# Editing a minibinder against a bacterial HEPN domain-containing protein

The target is a bacterial HEPN domain-containing protein: MNKKVEPSVAEEWLKIARKDWQRIGRNLRAHDLEAGAFFLQQSLEKYLKAFLLSQEWKLRKIHELDALLDEALRHDPALEVFRDLCERVSGYYFAERYPPLGAFDLDPEDLREDLKAARSFVKTMFPDEKLGRS

The starting minibinder is: NERRRKAYLKKAEELIYFLAAAETEKEVNNVLEVAFHVVKQLLKEFGQDHKYFNRMYELLLEIQKAGKEERKELTRKLAETYRKAAEDVERQ

The two are predicted to dock like this:
Amino acid sequence: MNKKVEPSVAEEWLKIARKDWQRIGRNLRAHDLEAGAFFLQQSLEKYLKAFLLSQEWKLRKIHELDALLDEALRHDPALEVFRDLCERVSGYYFAERYPPLGAFDLDPEDLREDLKAARSFVKTMFPDEKLGRS
Amino acid sequence: NERRRKAYLKKAEELIYFLAAAETEKEVNNVLEVAFHVVKQLLKEFGQDHKYFNRMYELLLEIQKAGKEERKELTRKLAETYRKAAEDVERQ
Repeated sequence: MNKKVEPSVAEEWLKIARKDWQRIGRNLRAHDLEAGAFFLQQSLEKYLKAFLLSQEWKLRKIHELDALLDEALRHDPALEVFRDLCERVSGYYFAERYPPLGAFDLDPEDLREDLKAARSFVKTMFPDEKLGRS
Repeated sequence: NERRRKAYLKKAEELIYFLAAAETEKEVNNVLEVAFHVVKQLLKEFGQDHKYFNRMYELLLEIQKAGKEERKELTRKLAETYRKAAEDVERQ
């Protein structure tokens, strides 16, 4: 699409979202559930911001995925099915932000389920997005 | 999931302790941000109409608006409500 063009703000956020996405798997393979969960939250936050910025949303400092989802529903109401995912994954941010307040005993099965739903969420926002190997 | 339920219950208890120990408004607000998330998850685990977890949520909203003296009493009520919630869900 673009030859030598300044990336859009949304495209810059997509680049970061993809980096964070790769860090999920890397940390899970290293048996670091807390880091994996943190990067899942980071990746989805940035994918949501990229989606919103592509819709002319003004960038704001919001980390809660459910709050970002509320904004995204104005553009794609079908995203409401991902509310439970957004609400749970928002909590994964707290371990880094508010130690020791936010440290949780993470269930690996919950994280696997969240990853499956997160793939669907990203593909709904960006149908052409490649999320690495399954 | 029993592990997840236990984890959120344990965290709720810890957050009430941290709330009671908080000295500054910044500390209170940090605890509240995590506490709102935890109580919402408990409502998902045990039912959106659960009497005691809904009361906990209402108390958190009141604590958010309260001054220092009122917050001490509200935090005491929050701890009492948590104990009732924990006893209730343990029977289930």

All structures and binding outcomes here are computed predictions, with no measurements behind them.

## E33M+Q41K

Binder E33 lies against target F94 and Y98, hydrogen-bonds to Y98 and sits near the like-charged E64, while binder Q41 grazes target E87 and R88. What does E33M+Q41K do in helix 2?

The variant is predicted to bind far worse, with no reliable bound arrangement, so the starting sequence remains the working design. Losing the hydrogen bond or bringing lysine near target R88 could each be responsible.

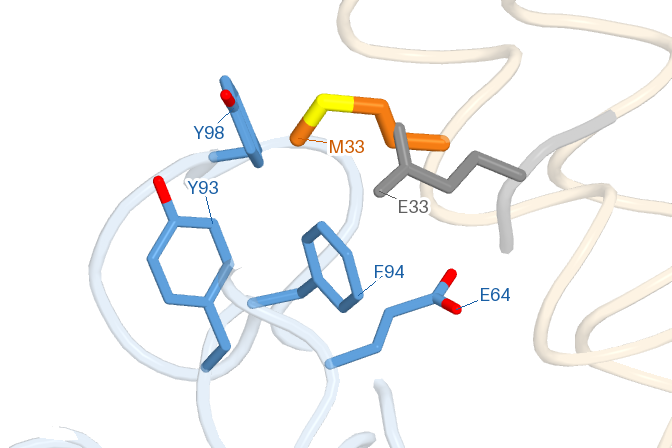
E33M is shown with target E64, Y93, F94 and Y98, with the old side chain gray, the new one orange and the target's residues blue. Here and below, any dashes link polar atoms that lie close in one sampled model; the text goes by what most predictions agree on, which may be fewer bonds.

## V34E

Binder V34, in helix 2, rests against target F94 and Y98. How does glutamate fare there?

The modelled interface deteriorates sharply, and the binder's placement becomes uncertain. Burying a carboxylate beside aromatic rings probably strips away its water without supplying a partner charge.

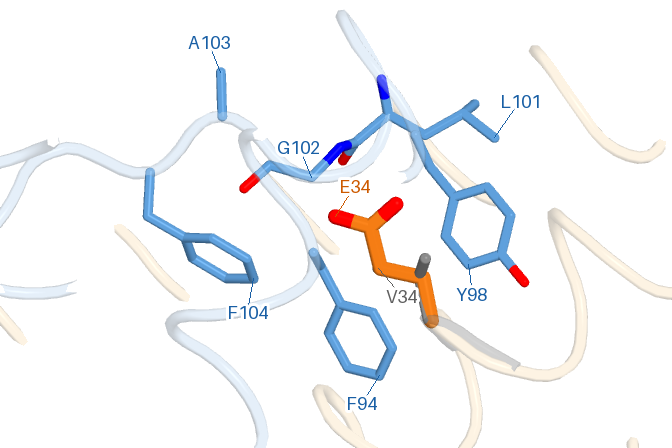
V34E is laid onto the earlier design's pose near target F94, Y98, L101 and F104.

## V34F

What if binder V34 gives way to phenylalanine beside those same target rings, F94 and Y98?

This is computed to be strongly unfavorable, and no dependable complex emerges. Hydrophobicity alone appears insufficient here, though there are no contacts to show why.

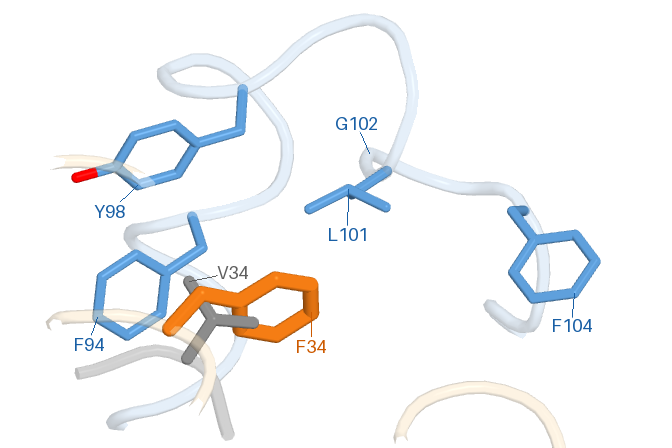
V34F appears among target F94, Y98, L101 and F104.

## R3E+K11G+F18L

In helix 1, binder R3 forms a salt bridge with target D105, hydrogen-bonds to the L106 backbone and touches D107. Binder K11 hydrogen-bonds to the backbone of target L101 and A103 and lies along F104, while binder F18 meets target L101. What follows from R3E+K11G+F18L?

Binding becomes far less likely, by the model, which cannot place the variant securely. Glutamate may repel the target's aspartates, and glycine removes the lysine's hydrogen-bonding group and may loosen the helix, but the edits cannot be separated.

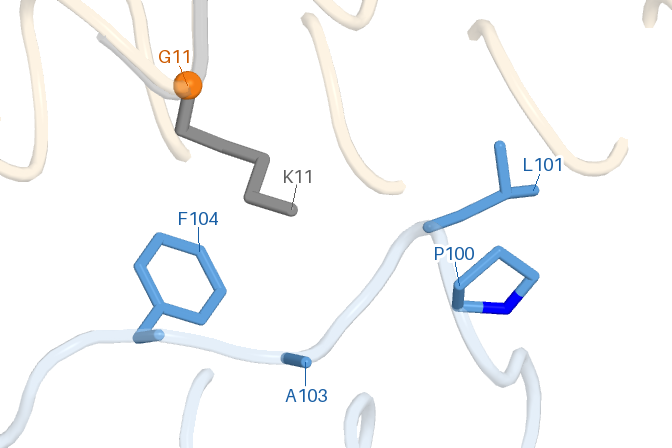
K11G is overlaid on the earlier design's pose beside target P100, L101, A103 and F104.

## R4K+V38L+K40Y

Binder R4 pairs with target D110 near the like-charged R88, binder V38 touches target F104, and binder K40 pairs with target D66. How does R4K+V38L+K40Y compare?

It is predicted to diminish binding greatly, leaving no trustworthy pose. Tyrosine cannot preserve the salt bridge to target D66, a plausible cost, although the two conservative edits may also contribute.

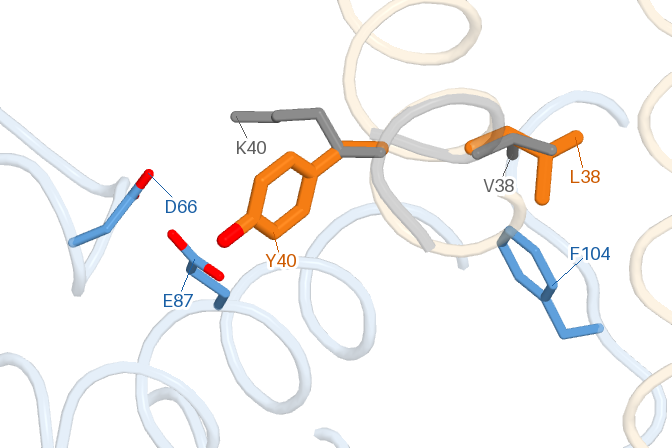
K40Y and V38L are laid onto the earlier design's pose with target D66, E87 and F104.

## Q41M+A85G

Binder Q41 only brushes target E87 and R88, and binder A85, in helix 4, has no lasting target contact. Does Q41M+A85G matter?

The modelled interface improves, and both edits enter the working design. M41 settles against target E87 and G85 makes no steady contact, while binder R4 loses its packing against target D110. Methionine's flexible, nonpolar chain may suit the carbon stem of E87, though neither edit is tested alone.

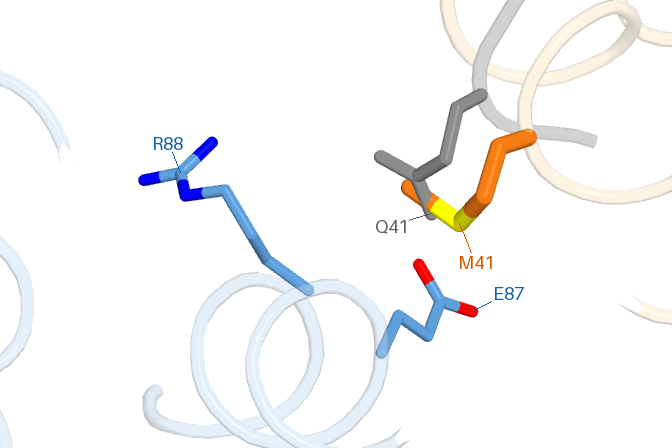
Q41M is shown beside target E87 and R88.

## R3H+K11L

Binder R3 engages target D105, L106 and D107, while binder K11 holds target L101, A103 and F104. What happens with R3H+K11L?

The variant is predicted to bind much worse and has no well-defined position on the target. Histidine is mostly neutral and leucine's side chain cannot hydrogen-bond, so both polar attachments to this target loop probably suffer.

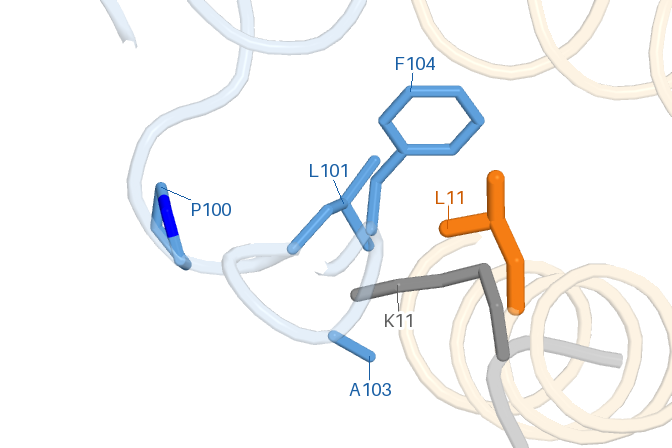
K11L appears with target P100, L101, A103 and F104.

## L15F

Binder L15, in helix 1, leans on target L101. What does the larger side chain of L15F bring?

The edit is computed to be unfavorable. F15 still touches target L101 and gains no other partner, so the contacts do not explain the decline.

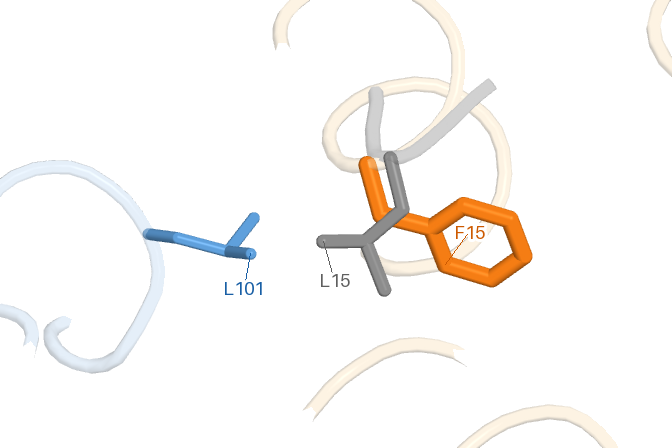
L15F is shown next to target L101.

## R3Y+K11V

Binder R3 pairs with target D105, and binder K11 bonds to the backbone of target L101 and A103. How do tyrosine and valine, respectively, serve in their places?

Predicted binding falls steeply, with no convincing docked arrangement. Both positive charges disappear, and valine is short, nonpolar and less suited to a helix, any of which could matter.

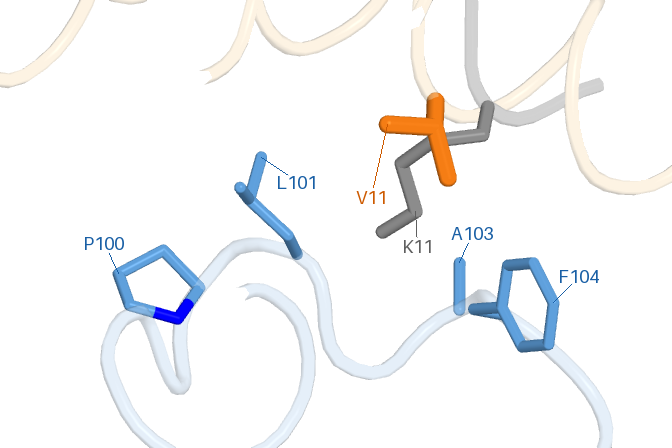
K11V is drawn with target P100, L101, A103 and F104.

## R4Y

Binder R4, in helix 1, makes a salt bridge to target D110 but lies near the positive target R88. How does a neutral tyrosine shift that balance?

R4Y is predicted to bind worse. Y4 touches both target residues and hydrogen-bonds to R88. Binder R3 switches its salt bridge from target D105 to D110, binder K44 gains packing against target E87, and binder V38 leaves target F104. The new contacts apparently do not repay those lost.

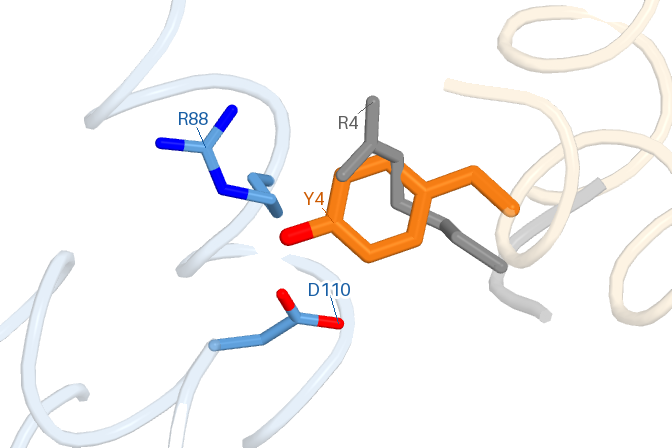
R4Y appears beside target R88 and D110.

## R3V+E33F+V34I

Binder R3 pairs with target D105, binder E33 hydrogen-bonds to target Y98, and binder V34 now contacts target F94, Y98 and L101. What comes of the more hydrophobic R3V+E33F+V34I?

The modelled interface deteriorates severely, and no pose is reliable. Giving up the salt bridge and hydrogen bonds may outweigh any added nonpolar contact, but each edit's share is unknown.

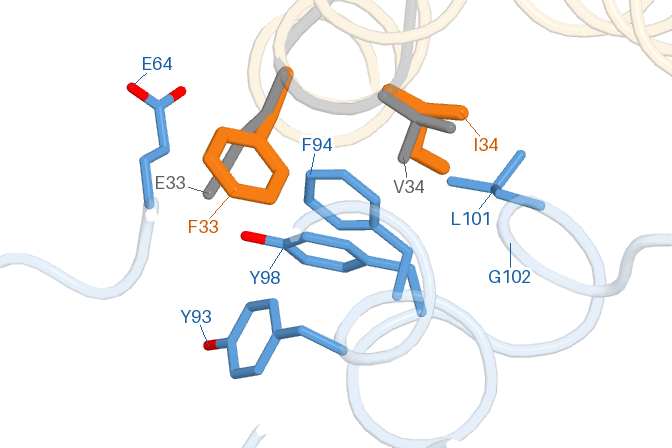
E33F and V34I are overlaid on the earlier design's pose near target E64, F94, Y98 and L101.

## R3D

Binder R3 faces target D105, L106 and D107. What does reversing its charge with R3D do?

The variant is less likely to bind, by the model. D3 keeps no persistent target contact, probably because it is short and repelled by the target's aspartates. The loss is milder than in the combined variants involving R3, suggesting that their other edits may also matter.

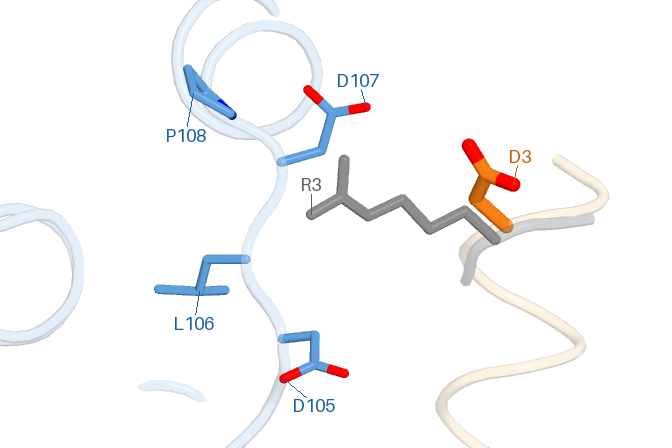
R3D is shown with target D105, L106, D107 and P108.

## R3F+A7K+K11W

Binder R3 pairs with target D105, which binder A7 just skims, and binder K11 bonds to the backbone of target L101 and A103. Where does R3F+A7K+K11W lead?

It is predicted to diminish binding. F3 touches target D107, K7 meets target F104, and W11 contacts target A95 and L101, keeping the hydrogen bond to the L101 backbone. Binder K10 and K40 gain contacts, but binder Y8 leaves target F104, and binder F18 and V31 leave target L101. The new side chains may shift the binder's fit around that loop.

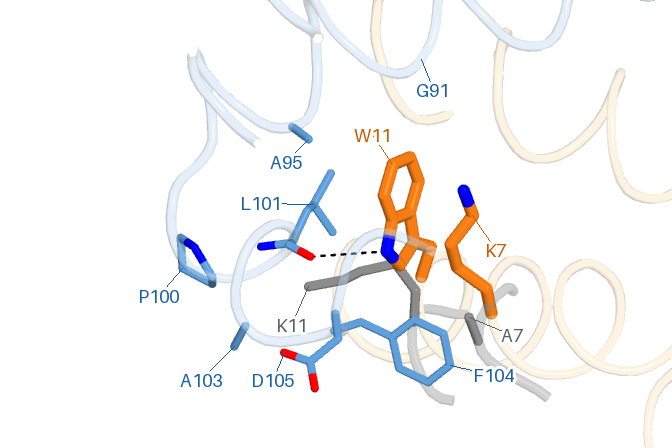
K11W and A7K appear with target A95, L101, A103, F104 and D105.

## H37W

Binder H37, in helix 2, sits over target S90, G91 and F94. What does tryptophan do here?

H37W is predicted to boost binding greatly and joins the working design. W37 keeps those partners, reaches target F104 and hydrogen-bonds to the target backbone at E87 and R88. Binder R4, M41 and K44 gain packing, while binder V38 loses touch with target F104. Because target G91 has no side chain, it probably leaves room for the broad indole ring, whose NH can donate a hydrogen bond.

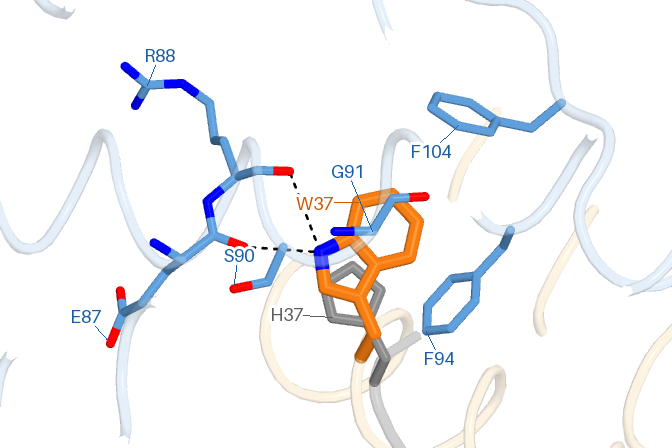
H37W is shown among target E87, R88, S90, G91, F94 and F104.

## N1S+V34W+K51P

Binder N1 hydrogen-bonds to target D107, binder V34 touches target F94, Y98 and L101, and binder K51, in helix 3, has no regular target partner. How does N1S+V34W+K51P fare?

The variant is predicted to bind better, and all three edits carry forward. W34 nestles against target F94, A95, L101 and F104, whereas S1 only grazes target D110 and P51 makes no steady contact. Binder R3 trades its salt bridge with target D105 for bridges to D107 and D110, and binder R4 loses its own to D110.

W34 is a plausible contributor, though it is not isolated. The contrast with V34F could reflect ring shape, the presence of binder W37 or the accompanying edits.

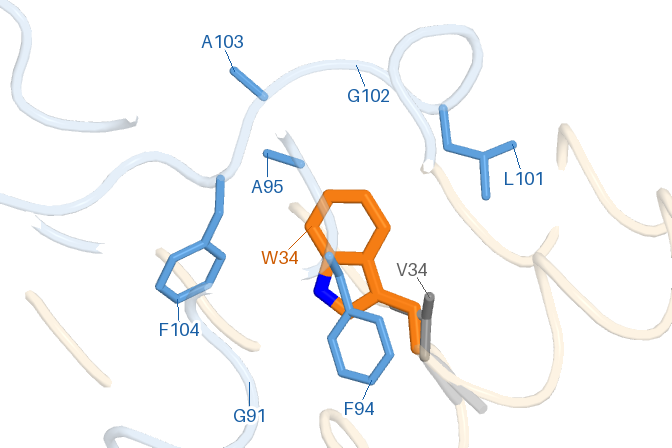
V34W appears among target F94, A95, L101 and F104.

## A7H

Binder A7, in helix 1, now lies against target F104. What is the effect of A7H?

The edit is computed to be highly unfavorable, and the model finds no settled complex. A histidine ring may crowd a space that suits alanine's methyl group.

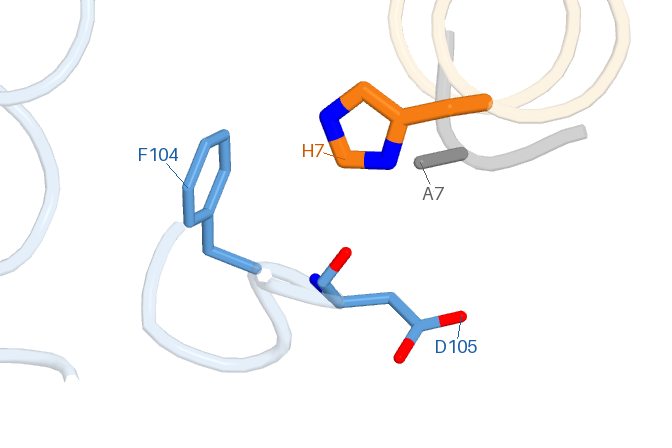
A7H is drawn beside target F104 and D105.

## R3N+V31Y+K40R

Binder R3 pairs with target D107 and D110, binder V31 touches target L101, and binder K40 pairs with target D66. What does R3N+V31Y+K40R change?

The modelled interface deteriorates greatly. N3 hydrogen-bonds to target D107 and Y31 still meets target L101, but R40 has no lasting partner. Binder W34 loses packing against target F104, as does binder W37 against target R88. The missing salt bridges are a likely cost, and keeping a positive charge evidently does not guarantee keeping its contact.

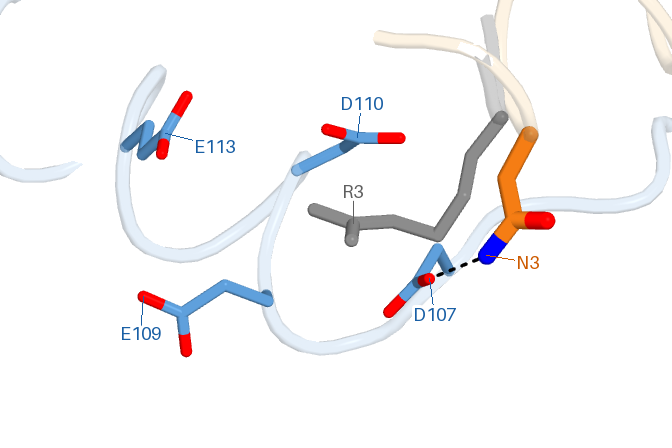
R3N is shown with target D107, E109, D110 and E113.

## K40E

Binder K40, in helix 2, forms a salt bridge with target D66. What happens when K40E is the only edit?

The variant is predicted to bind far worse and cannot be placed with confidence. Turning an attraction to D66 into a repulsion is the likely cause.

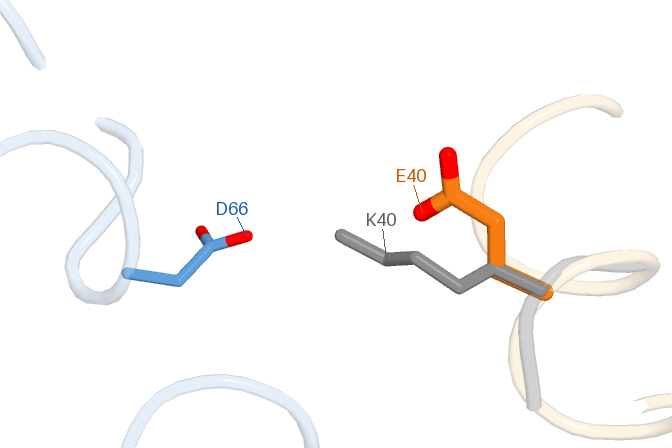
K40E is laid onto the earlier design's pose beside target D66.

## What this target wants from a binder

The best design overall carries N1S+V34W+H37W+Q41M+K51P+A85G. Its interface is modelled with confidence, and it is predicted to bind far better than the start.

Its sequence is: SERRRKAYLKKAEELIYFLAAAETEKEVNNVLEWAFWVVKMLLKEFGQDHPYFNRMYELLLEIQKAGKEERKELTRKLAETYRKGAEDVERQ

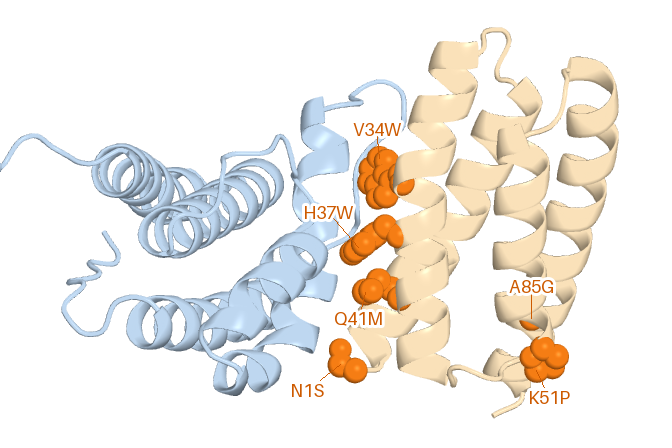
The whole final complex shows the target in pale blue and the binder in pale orange, with side chains that differ from the start as orange spheres.

The predictions favor a hydrophobic center on binder helix 2. Tryptophan at position 37, covering target G91, F94 and F104 and bonding to the E87 backbone, has the clearest support. Tryptophan at binder position 34 and methionine at 41 extend that surface, though their evidence comes from combined edits. Binder A7, Y8, L15, F18 and V31 supply further packing around target L101 and F104.

Around this center, the model favors positive side chains facing the target's acids: binder R3 with target D107 and D110, R4 with target D114, and K40 with target D66. Binder K44 pairs with target D84 and E87 but is never varied. The hydrogen bonds from binder K11 to the target loop backbone, and from binder E33 to target Y98, also appear worth keeping, although neither residue is edited alone.

The predictions disfavor acids at binder positions 3, 34 and 40, and variants that exchange polar anchors for nonpolar side chains. They also caution against adding rings indiscriminately, since R4Y, A7H, L15F and V34F each diminish predicted binding in the design where they are tried.